The starting design is a 90-residue minibinder that lays its first two helices against the target, a SixA phosphatase family protein from Tessaracoccus.

Target sequence: MRCIFMRHAQAEDFSPTGDHDRRLTARGREQAAAAGELLQPLGVTHAYVSTAARTRETFELLGLNCAVEYLPNLHNTHHDGVLEALLSADTTPSGAALIVGHNPSMHSWAAELAQLSNAAEASDIAASFPTAALAAFNLPGATWESFLAGSLPQDVQLEYVRLR

Starting design: MRRLTRAERLRFLRFLERLLSFAVRNANKDERKRDRMKRNIRRIIDRVDFDPDDRERLRRIIENTDDVEDMFRRLRRAVREIRERLERQQ

In silico complex, binder last:
């Protein structure tokens, strides 16, 4: 199984209609388009995206031709809350799954999987996971169902990381 | 699919118990969400490495419980009992 954790691109600090409606900055739009180029060859078949404006806009600008589900429970959540949100998903990915969300949950997942992989990048990922950061992992022998149940293999592989 | 170690199985059972608590809390909020959670929990039970007797116990709860919220509560109790038994065997 392959999964990719991505934090939304840079957003404006304030929205008069509330946090959920904060939109991407011009730089954030550039970050998302660049991340889309990097994601094209990774075989994403399904995306699971928070309903916040900044995560929706990030995903749209990736330009991926994949199935997408918008999940409100990916907003304002923590490590285990990501799997709770995915429990209500309608689809099962046939290839790589992309999760587009927020810190701390995206940072927490990327850091845990990088540590399990013993990748050289693990300390950098643990230190920060900035806007538009993404980390791609291979979980050999894992299924979507075992991942949803929190069962992680010991031989996790970090396949790609971008911390911009 | 490889066999889980004891430690991996305990982590899985603890997490599955938390997923079932989430499912109980959300069982009556949205019928589509409830049906999706039921489907995904059934897939987990069928496809993750359980002891065969434990899997059969969980499958019987799914088959014999018509009310979906009650099914989630019974599954959570069964998963807790399986985890507690495994912890005592240490």
């Amino acid at each position: 199984m392959r999964c990719i954790f991505m934090r939304h691109a840079q957003a404006e600090d304030f929205s008069p209609t509330g946090d959920h409606d904060r939109r991407l900055t011009a730089r954030g739009r550039e970050q998302a388009a660049a991340a889309g180029e990097l994601l094209q060859p990774l075989g994403v078949t399904h995306a699971y995206v928070s309903t916040a404006a900044r995560t929706r806009e990030t995903f749209e600008l990736l330009g991926l031709n994949c199935a997408v589900e918008y999940l409100p429970n990916l907003h304002n959540t923590h490590h285990d809350g990501v799997l709770e949100a995915l429990l209500s998903a309608d689809t099962t990915p046939s290839g790589a799954a992309l999760i587009v969300g927020h810190n701390p949950s995206m940072h927490s997942w990327a850091a845990e999987l990088a540590q399990l992989s013993n990748a050289a990048e693990a300390s950098d990922i643990a230190a920060s996971f900035p806007t538009a950061a993404l980390a791609a992992f291979n979980l050999p022998g894992a299924t979507w169902e075992s991942f949803l149940a929190g069962s992680l293999p010991q031989d996790v592989q970090l396949e790609y990381v971008r911390l911009r | 699919m490889r066999r889980l170690t004891r430690a991996e199985r305990l982590r899985f059972l603890r997490f599955l118990e938390r997923l079932l608590s989430f499912a109980v809390r959300n069982a009556n909020k949205d019928e589509r969400k409830r049906d999706r959670m039921k489907r995904n929990i059934r897939r987990i039970i069928d496809r993750v490495d359980f002891d065969p007797d434990d899997r059969e116990r969980l499958r019987r709860i799914i088959e014999n419980t018509d009310d979906v919220e009650d099914m989630f509560r019974r599954l959570r109790r069964a998963v807790r009992e399986i985890r507690e038994r495994l912890e005592r065997q240490q």

On binder helix 1, Phe12, Phe15, Leu19 and Phe22 cover a patch that includes the target's Leu83, Glu84, Leu87 and Ala149. Helix 2 follows the target from Leu87 to Thr92 and reaches Glu145. Binder arginines form salt bridges with the target's Asp80, Asp90, Glu112 and Glu145. All structures and binding effects here come from computation, with nothing measured. Each round edits the best design so far, the parent sequence, and is compared with it.

## Round 1: Positions 18, 44 and 47

What do Arg18Tyr, Ile44Leu and Arg47Asp do together? Predicted binding is much weaker, and the parent sequence stays. In the parent, Arg18 pairs with the target's Asp80, Arg47 pairs with Glu145, and Ile44 rests on Glu145 and Ala149. The variant cannot be placed reliably. Removing both positive charges and putting an acid near Glu145 is a plausible cause, though no edit is tested alone.

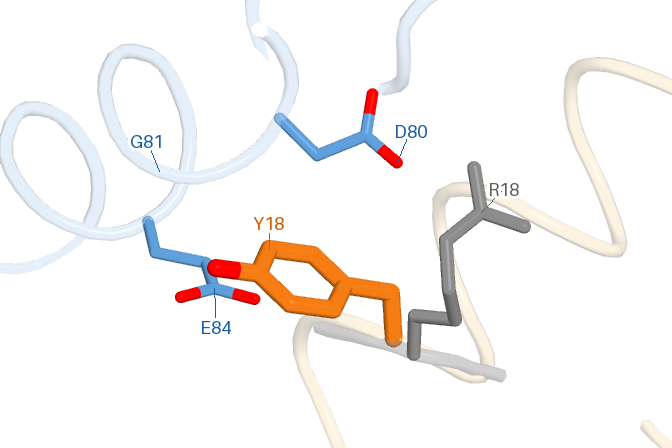
Arg18Tyr, laid onto the parent's pose near the target's Asp80, Gly81 and Glu84, with the old side chain gray, the new one orange and target residues blue. Each close-up shows one of several predicted models, with close polar atoms joined by dashes; only those that persist from model to model count as bonds in the text.

## Round 2: Position 15

How does Phe15Leu fare on helix 1? It gives a far better predicted binder, which becomes the parent sequence. Leucine keeps phenylalanine's contacts with the target's Leu83, Ala149 and Gly150 but lets go of Asp80. Elsewhere, binder Lys33 gains a hydrogen bond to Asn73, while Ile44 leaves Glu145. The aromatic ring may simply be too bulky for this spot.

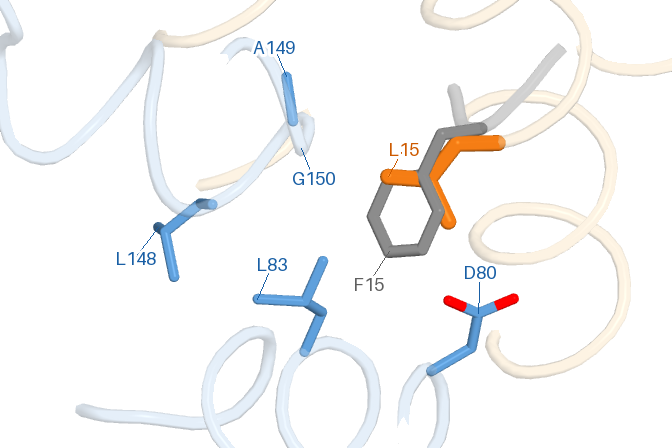
Phe15Leu beside the target's Asp80, Leu83, Leu148, Ala149 and Gly150.

## Round 3: Positions 11, 15 and 43

What follows from Arg11Ser, Leu15Arg and Arg43Ile? Predicted affinity is far lower, so the edits are dropped. No dependable pose emerges. Serine cannot reproduce Arg11's salt bridge to the target's Glu112, nor can isoleucine replace Arg43's bonds to Thr92 and Glu145. Arginine at 15 also brings bulk and charge toward Leu83 and Ala149. Any of these could contribute.

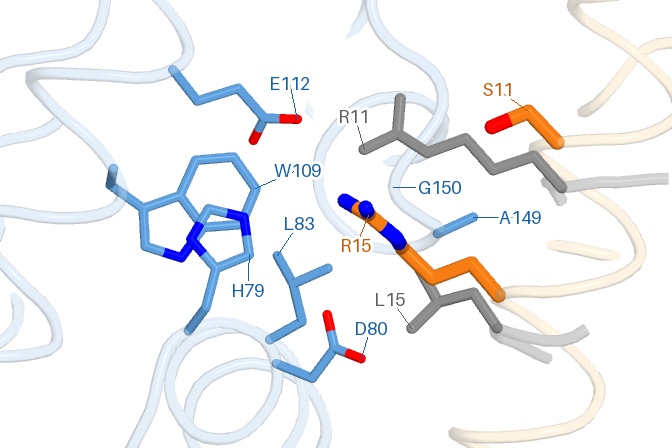
Leu15Arg and Arg11Ser, with target residues including Asp80, Leu83, Glu112 and Ala149.

## Round 4: Positions 11, 25 and 47

And the combination of Arg11Glu, Arg25Met and Arg47Asp? This is a much poorer predicted binder, and the parent sequence stands. Arg25 only grazes the target's Glu84, but Arg11 and Arg47 pair with Glu112 and Glu145. Turning both into acids probably replaces attraction with repulsion, although the variant's pose is too uncertain to show it.

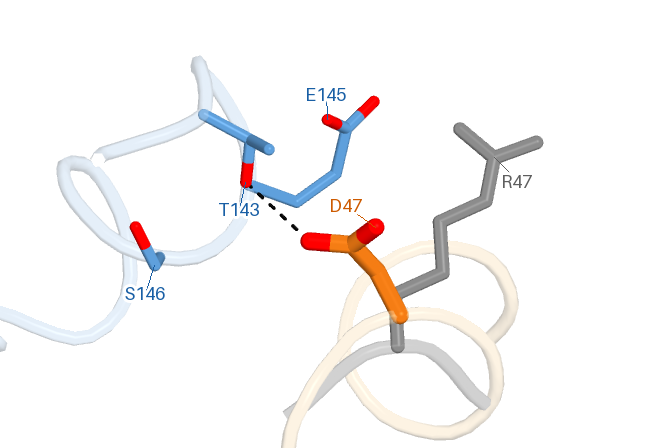
Arg47Asp near the target's Thr143, Glu145 and Ser146.

## Round 5: Position 12

What does Phe12Val do by itself? It makes predicted binding much weaker and is set aside. Phe12 lies against the target's Ala149, and with valine there is no trustworthy pose. The shorter side chain may leave a gap that this parent cannot close.

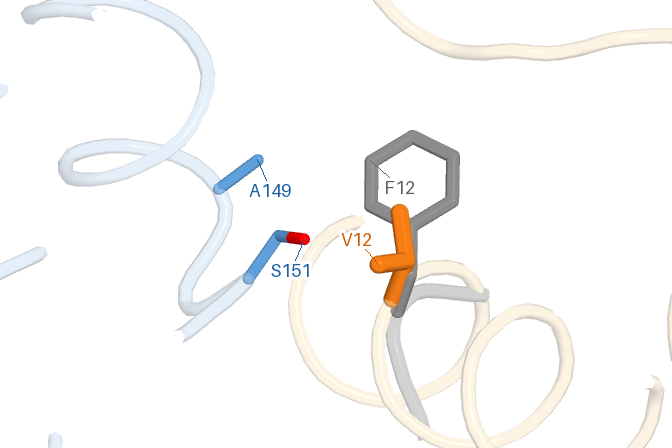
Phe12Val, laid onto the parent's pose, near the target's Ala149 and Ser151.

## Round 6: Position 47

Where does Arg47Asn on helix 2 lead? Predicted affinity is higher, and the edit carries forward. Asparagine still touches the target's Glu145 but gives up the salt bridge, while binder Ile44 gains contact with Leu148. That nonpolar packing may compensate, particularly as binder Arg43 already offers Glu145 a positive partner.

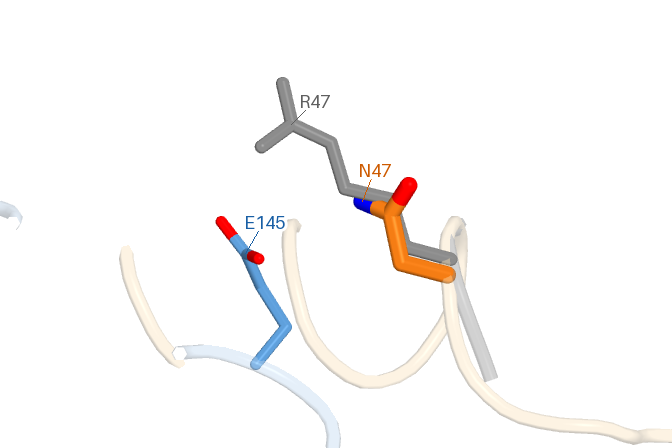
Arg47Asn beside the target's Glu145.

## Round 7: Position 22

What happens with Phe22Trp? Predicted binding is far weaker, so phenylalanine stays. Phe22, on helix 1, sits against the target's Asn73 and Glu84, whereas the tryptophan variant finds no convincing placement. The larger double ring may not fit.

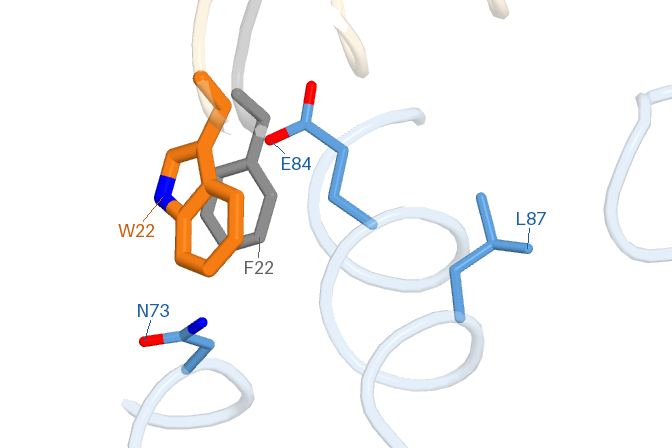
Phe22Trp with the target's Asn73, Glu84 and Leu87.

## Round 8: Position 15

How does Leu15Asn compare? It yields a better predicted binder and the next parent sequence. In the outgoing parent, leucine contacts the target's Asp80, Leu83 and Ala149. Asparagine instead nestles against Ala149 and Gly150 and hydrogen-bonds to the backbone of Leu148 and Ala149. Backbone groups at the end of a helix often lack partners, so a compact amide plausibly suits this spot even among nonpolar side chains.

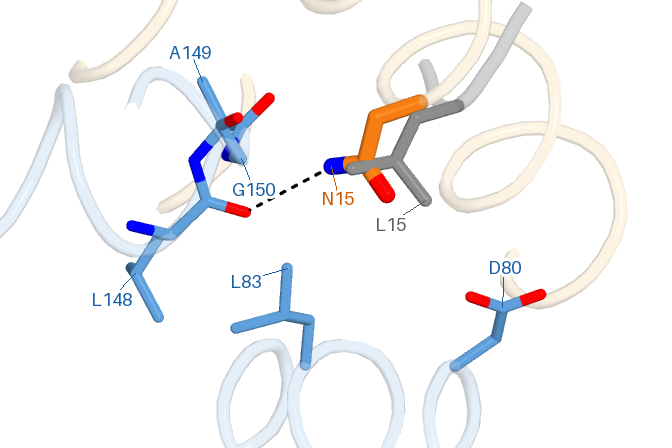
Leu15Asn among the target's Asp80, Leu83, Leu148, Ala149 and Gly150.

## Round 9: Position 85

What is the effect of Arg85Glu on helix 4? Predicted affinity is essentially unchanged, and the edit is not kept. Neither side chain makes lasting contact with the target, which likely explains why this charge reversal matters so little.

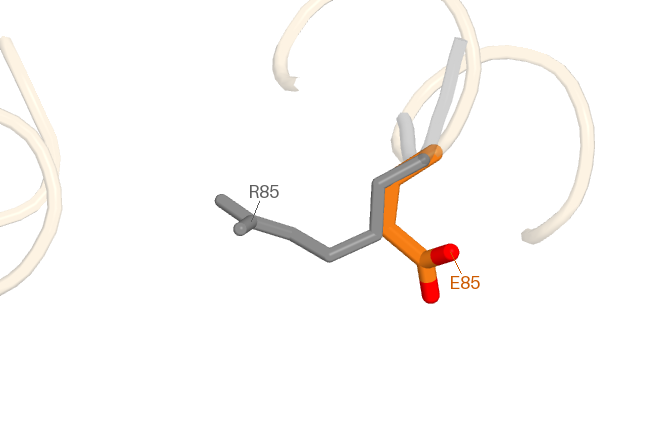
Arg85Glu, with no target residue close enough to be drawn.

## Round 10: Position 47

What comes of Asn47Tyr? Predicted affinity is lower, and asparagine remains. Tyrosine also lies against the target's Glu145, but binder Arg43 loses its hydrogen bond to Thr92. The rigid ring may disturb this neighbor, one helical turn away.

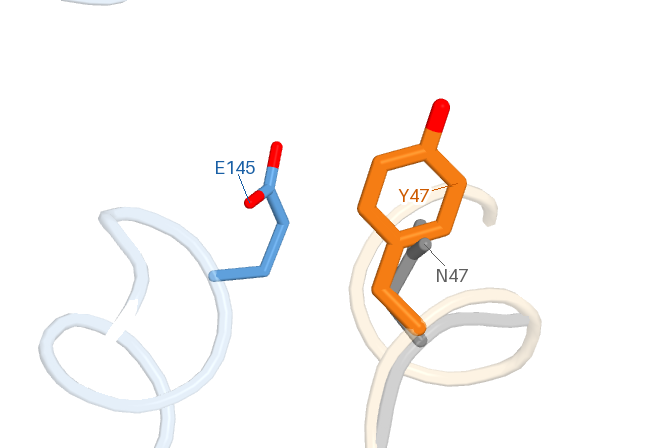
Asn47Tyr beside the target's Glu145.

## Round 11: Position 22

How does the design respond to Phe22Pro? It becomes a far poorer predicted binder, and the parent sequence is retained. Proline keeps contact with the target's Glu84 but loses Asn73. Binder Asn15 leaves Ala149 and bonds to the Gly150 backbone, while Arg43 stops packing against Glu145 and Ile44 starts. Proline cannot donate a helical backbone hydrogen bond, so a distorted helix 1 could account for these distant shifts.

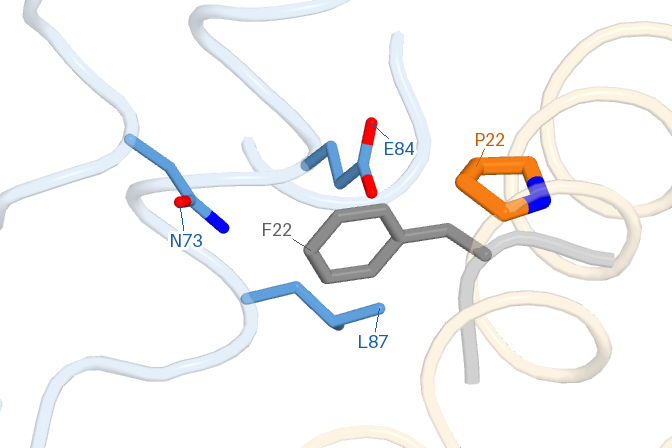
Phe22Pro with the target's Asn73, Glu84 and Leu87.

## Round 12: Positions 4, 12 and 33

What do Leu4Tyr, Phe12Val and Lys33Leu produce together? Predicted binding is stronger, and all three enter the parent sequence. Tyr4, in a loop, brushes the target's Ser146 as well as the Ser151 that leucine grazed. Val12 rests on Ser151, where phenylalanine rested on Ala149. Leu33 keeps lysine's contact with Ser88 but loses the hydrogen bond to Asn73, and binder Met37 leaves Ser88.

No single edit can take the credit, and the contacts do not clearly explain the gain. Phe12Val alone sharply weakened predicted binding in round 5, so its effect seems to depend on its companions or on the asparagines since added at 15 and 47.

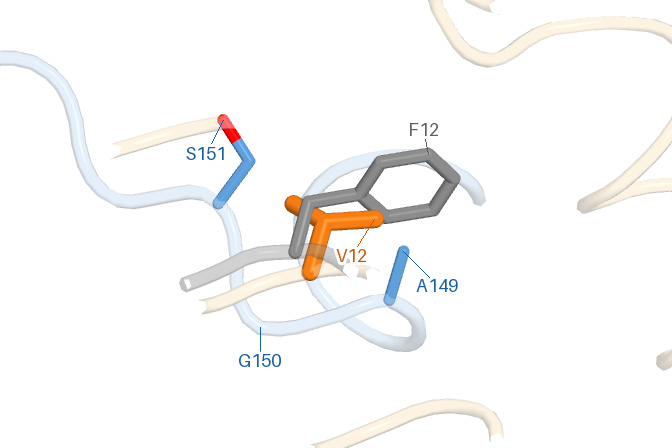
Phe12Val beside the target's Ala149, Gly150 and Ser151.

## Round 13: Positions 2, 12 and 19

What about Arg2Tyr, Val12Ala and Leu19Glu? Predicted affinity is much lower, and none is adopted. The variant has no reliable pose. In the parent, Arg2 skims the target's Ser151, Val12 rests on it, and Leu19 lies over Leu83, Glu84 and Leu87. Placing a negative charge against leucines and another acid makes Leu19Glu the likeliest cause, though it is not isolated.

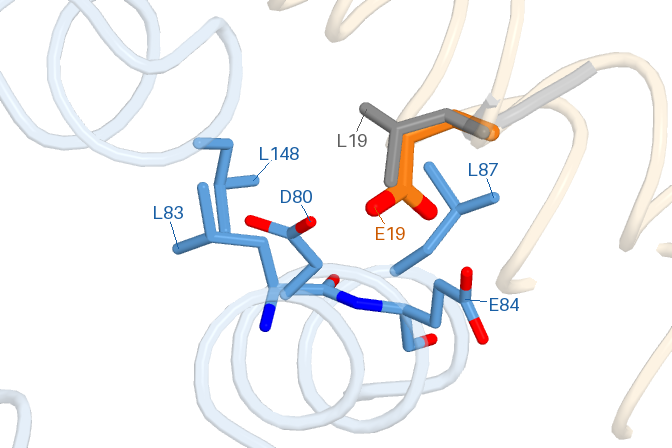
Leu19Glu, laid onto the parent's pose, near the target's Asp80, Leu83, Glu84, Leu87 and Leu148.

## Round 14: Position 18

What does Arg18Met bring to helix 1? Predicted binding stays about level, and the parent sequence is kept. Methionine still touches the target's Asp80 but loses the salt bridge and the contact with Glu84. Binder Arg25 forms a new salt bridge with Glu84, which may offset the loss.

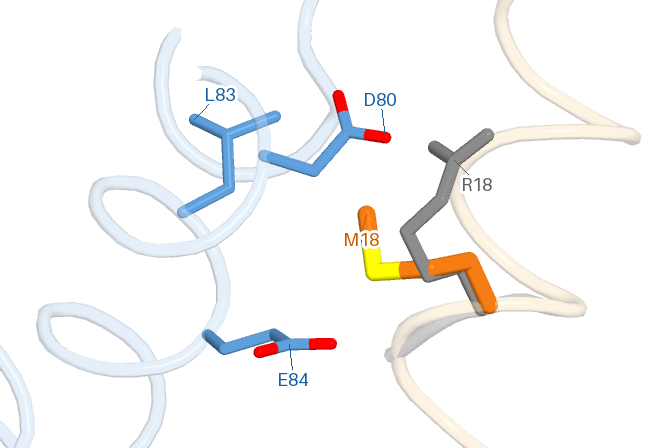
Arg18Met near the target's Asp80, Leu83 and Glu84.

## Round 15: Position 47

How does Asn47Arg play out? Predicted affinity is about the same, so asparagine stays. Arginine keeps the contact with the target's Glu145 and restores the salt bridge, to no evident benefit. Asparagine's advantage in round 6 therefore seems to depend on the surrounding sequence.

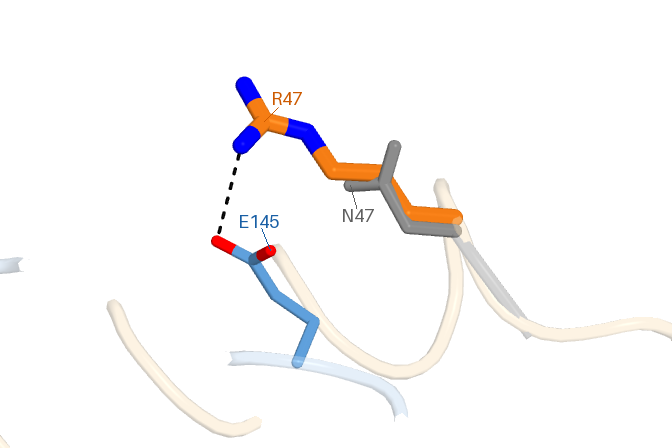
Asn47Arg beside the target's Glu145.

## What this target wants

The best design comes from round 12 and carries Leu4Tyr, Phe12Val, Phe15Asn, Lys33Leu and Arg47Asn. It is a far better predicted binder than the start, with a confidently modelled interface.

Final design: MRRYTRAERLRVLRNLERLLSFAVRNANKDERLRDRMKRNIRRIIDNVDFDPDDRERLRRIIENTDDVEDMFRRLRRAVREIRERLERQQ

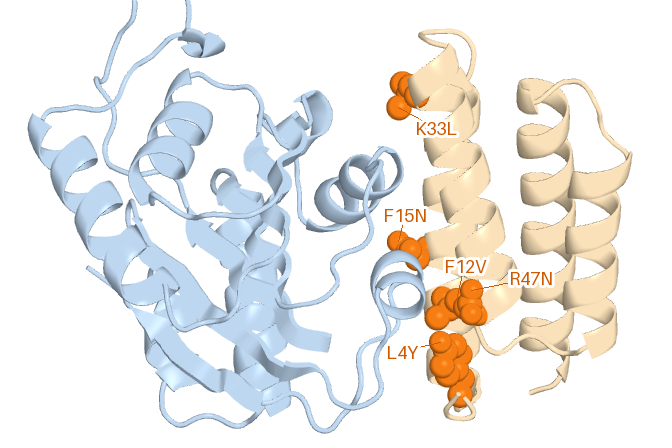
The whole final complex, with the target pale blue, the binder pale orange and side chains that differ from the start as orange spheres.

On binder helix 1, the predictions favor a compact residue at 15, best of all an asparagine that bonds to the target's Leu148 and Ala149 backbone. They favor phenylalanine at 22 over tryptophan or proline, and keeping nonpolar Leu19 over the target's Leu83 and Leu87. Valine at 12 is favored only in the setting of round 12.

On helix 2, the best model has nonpolar Met37 and Ile41 on the target's Leu87, and Ile44 on Leu148 and Ala149. Binder Arg39 and Asn40 bond to the backbone between Leu87 and Asp90, and Arg43 holds Thr92 and Glu145. None of these positions is tested alone. At 47, asparagine or arginine serves, while tyrosine is disfavored.

Individual salt bridges at 18 and 47 appear dispensable. The predictions do argue against acids facing this acidic surface, at binder positions 11, 19 and 47, although that evidence comes entirely from combined edits.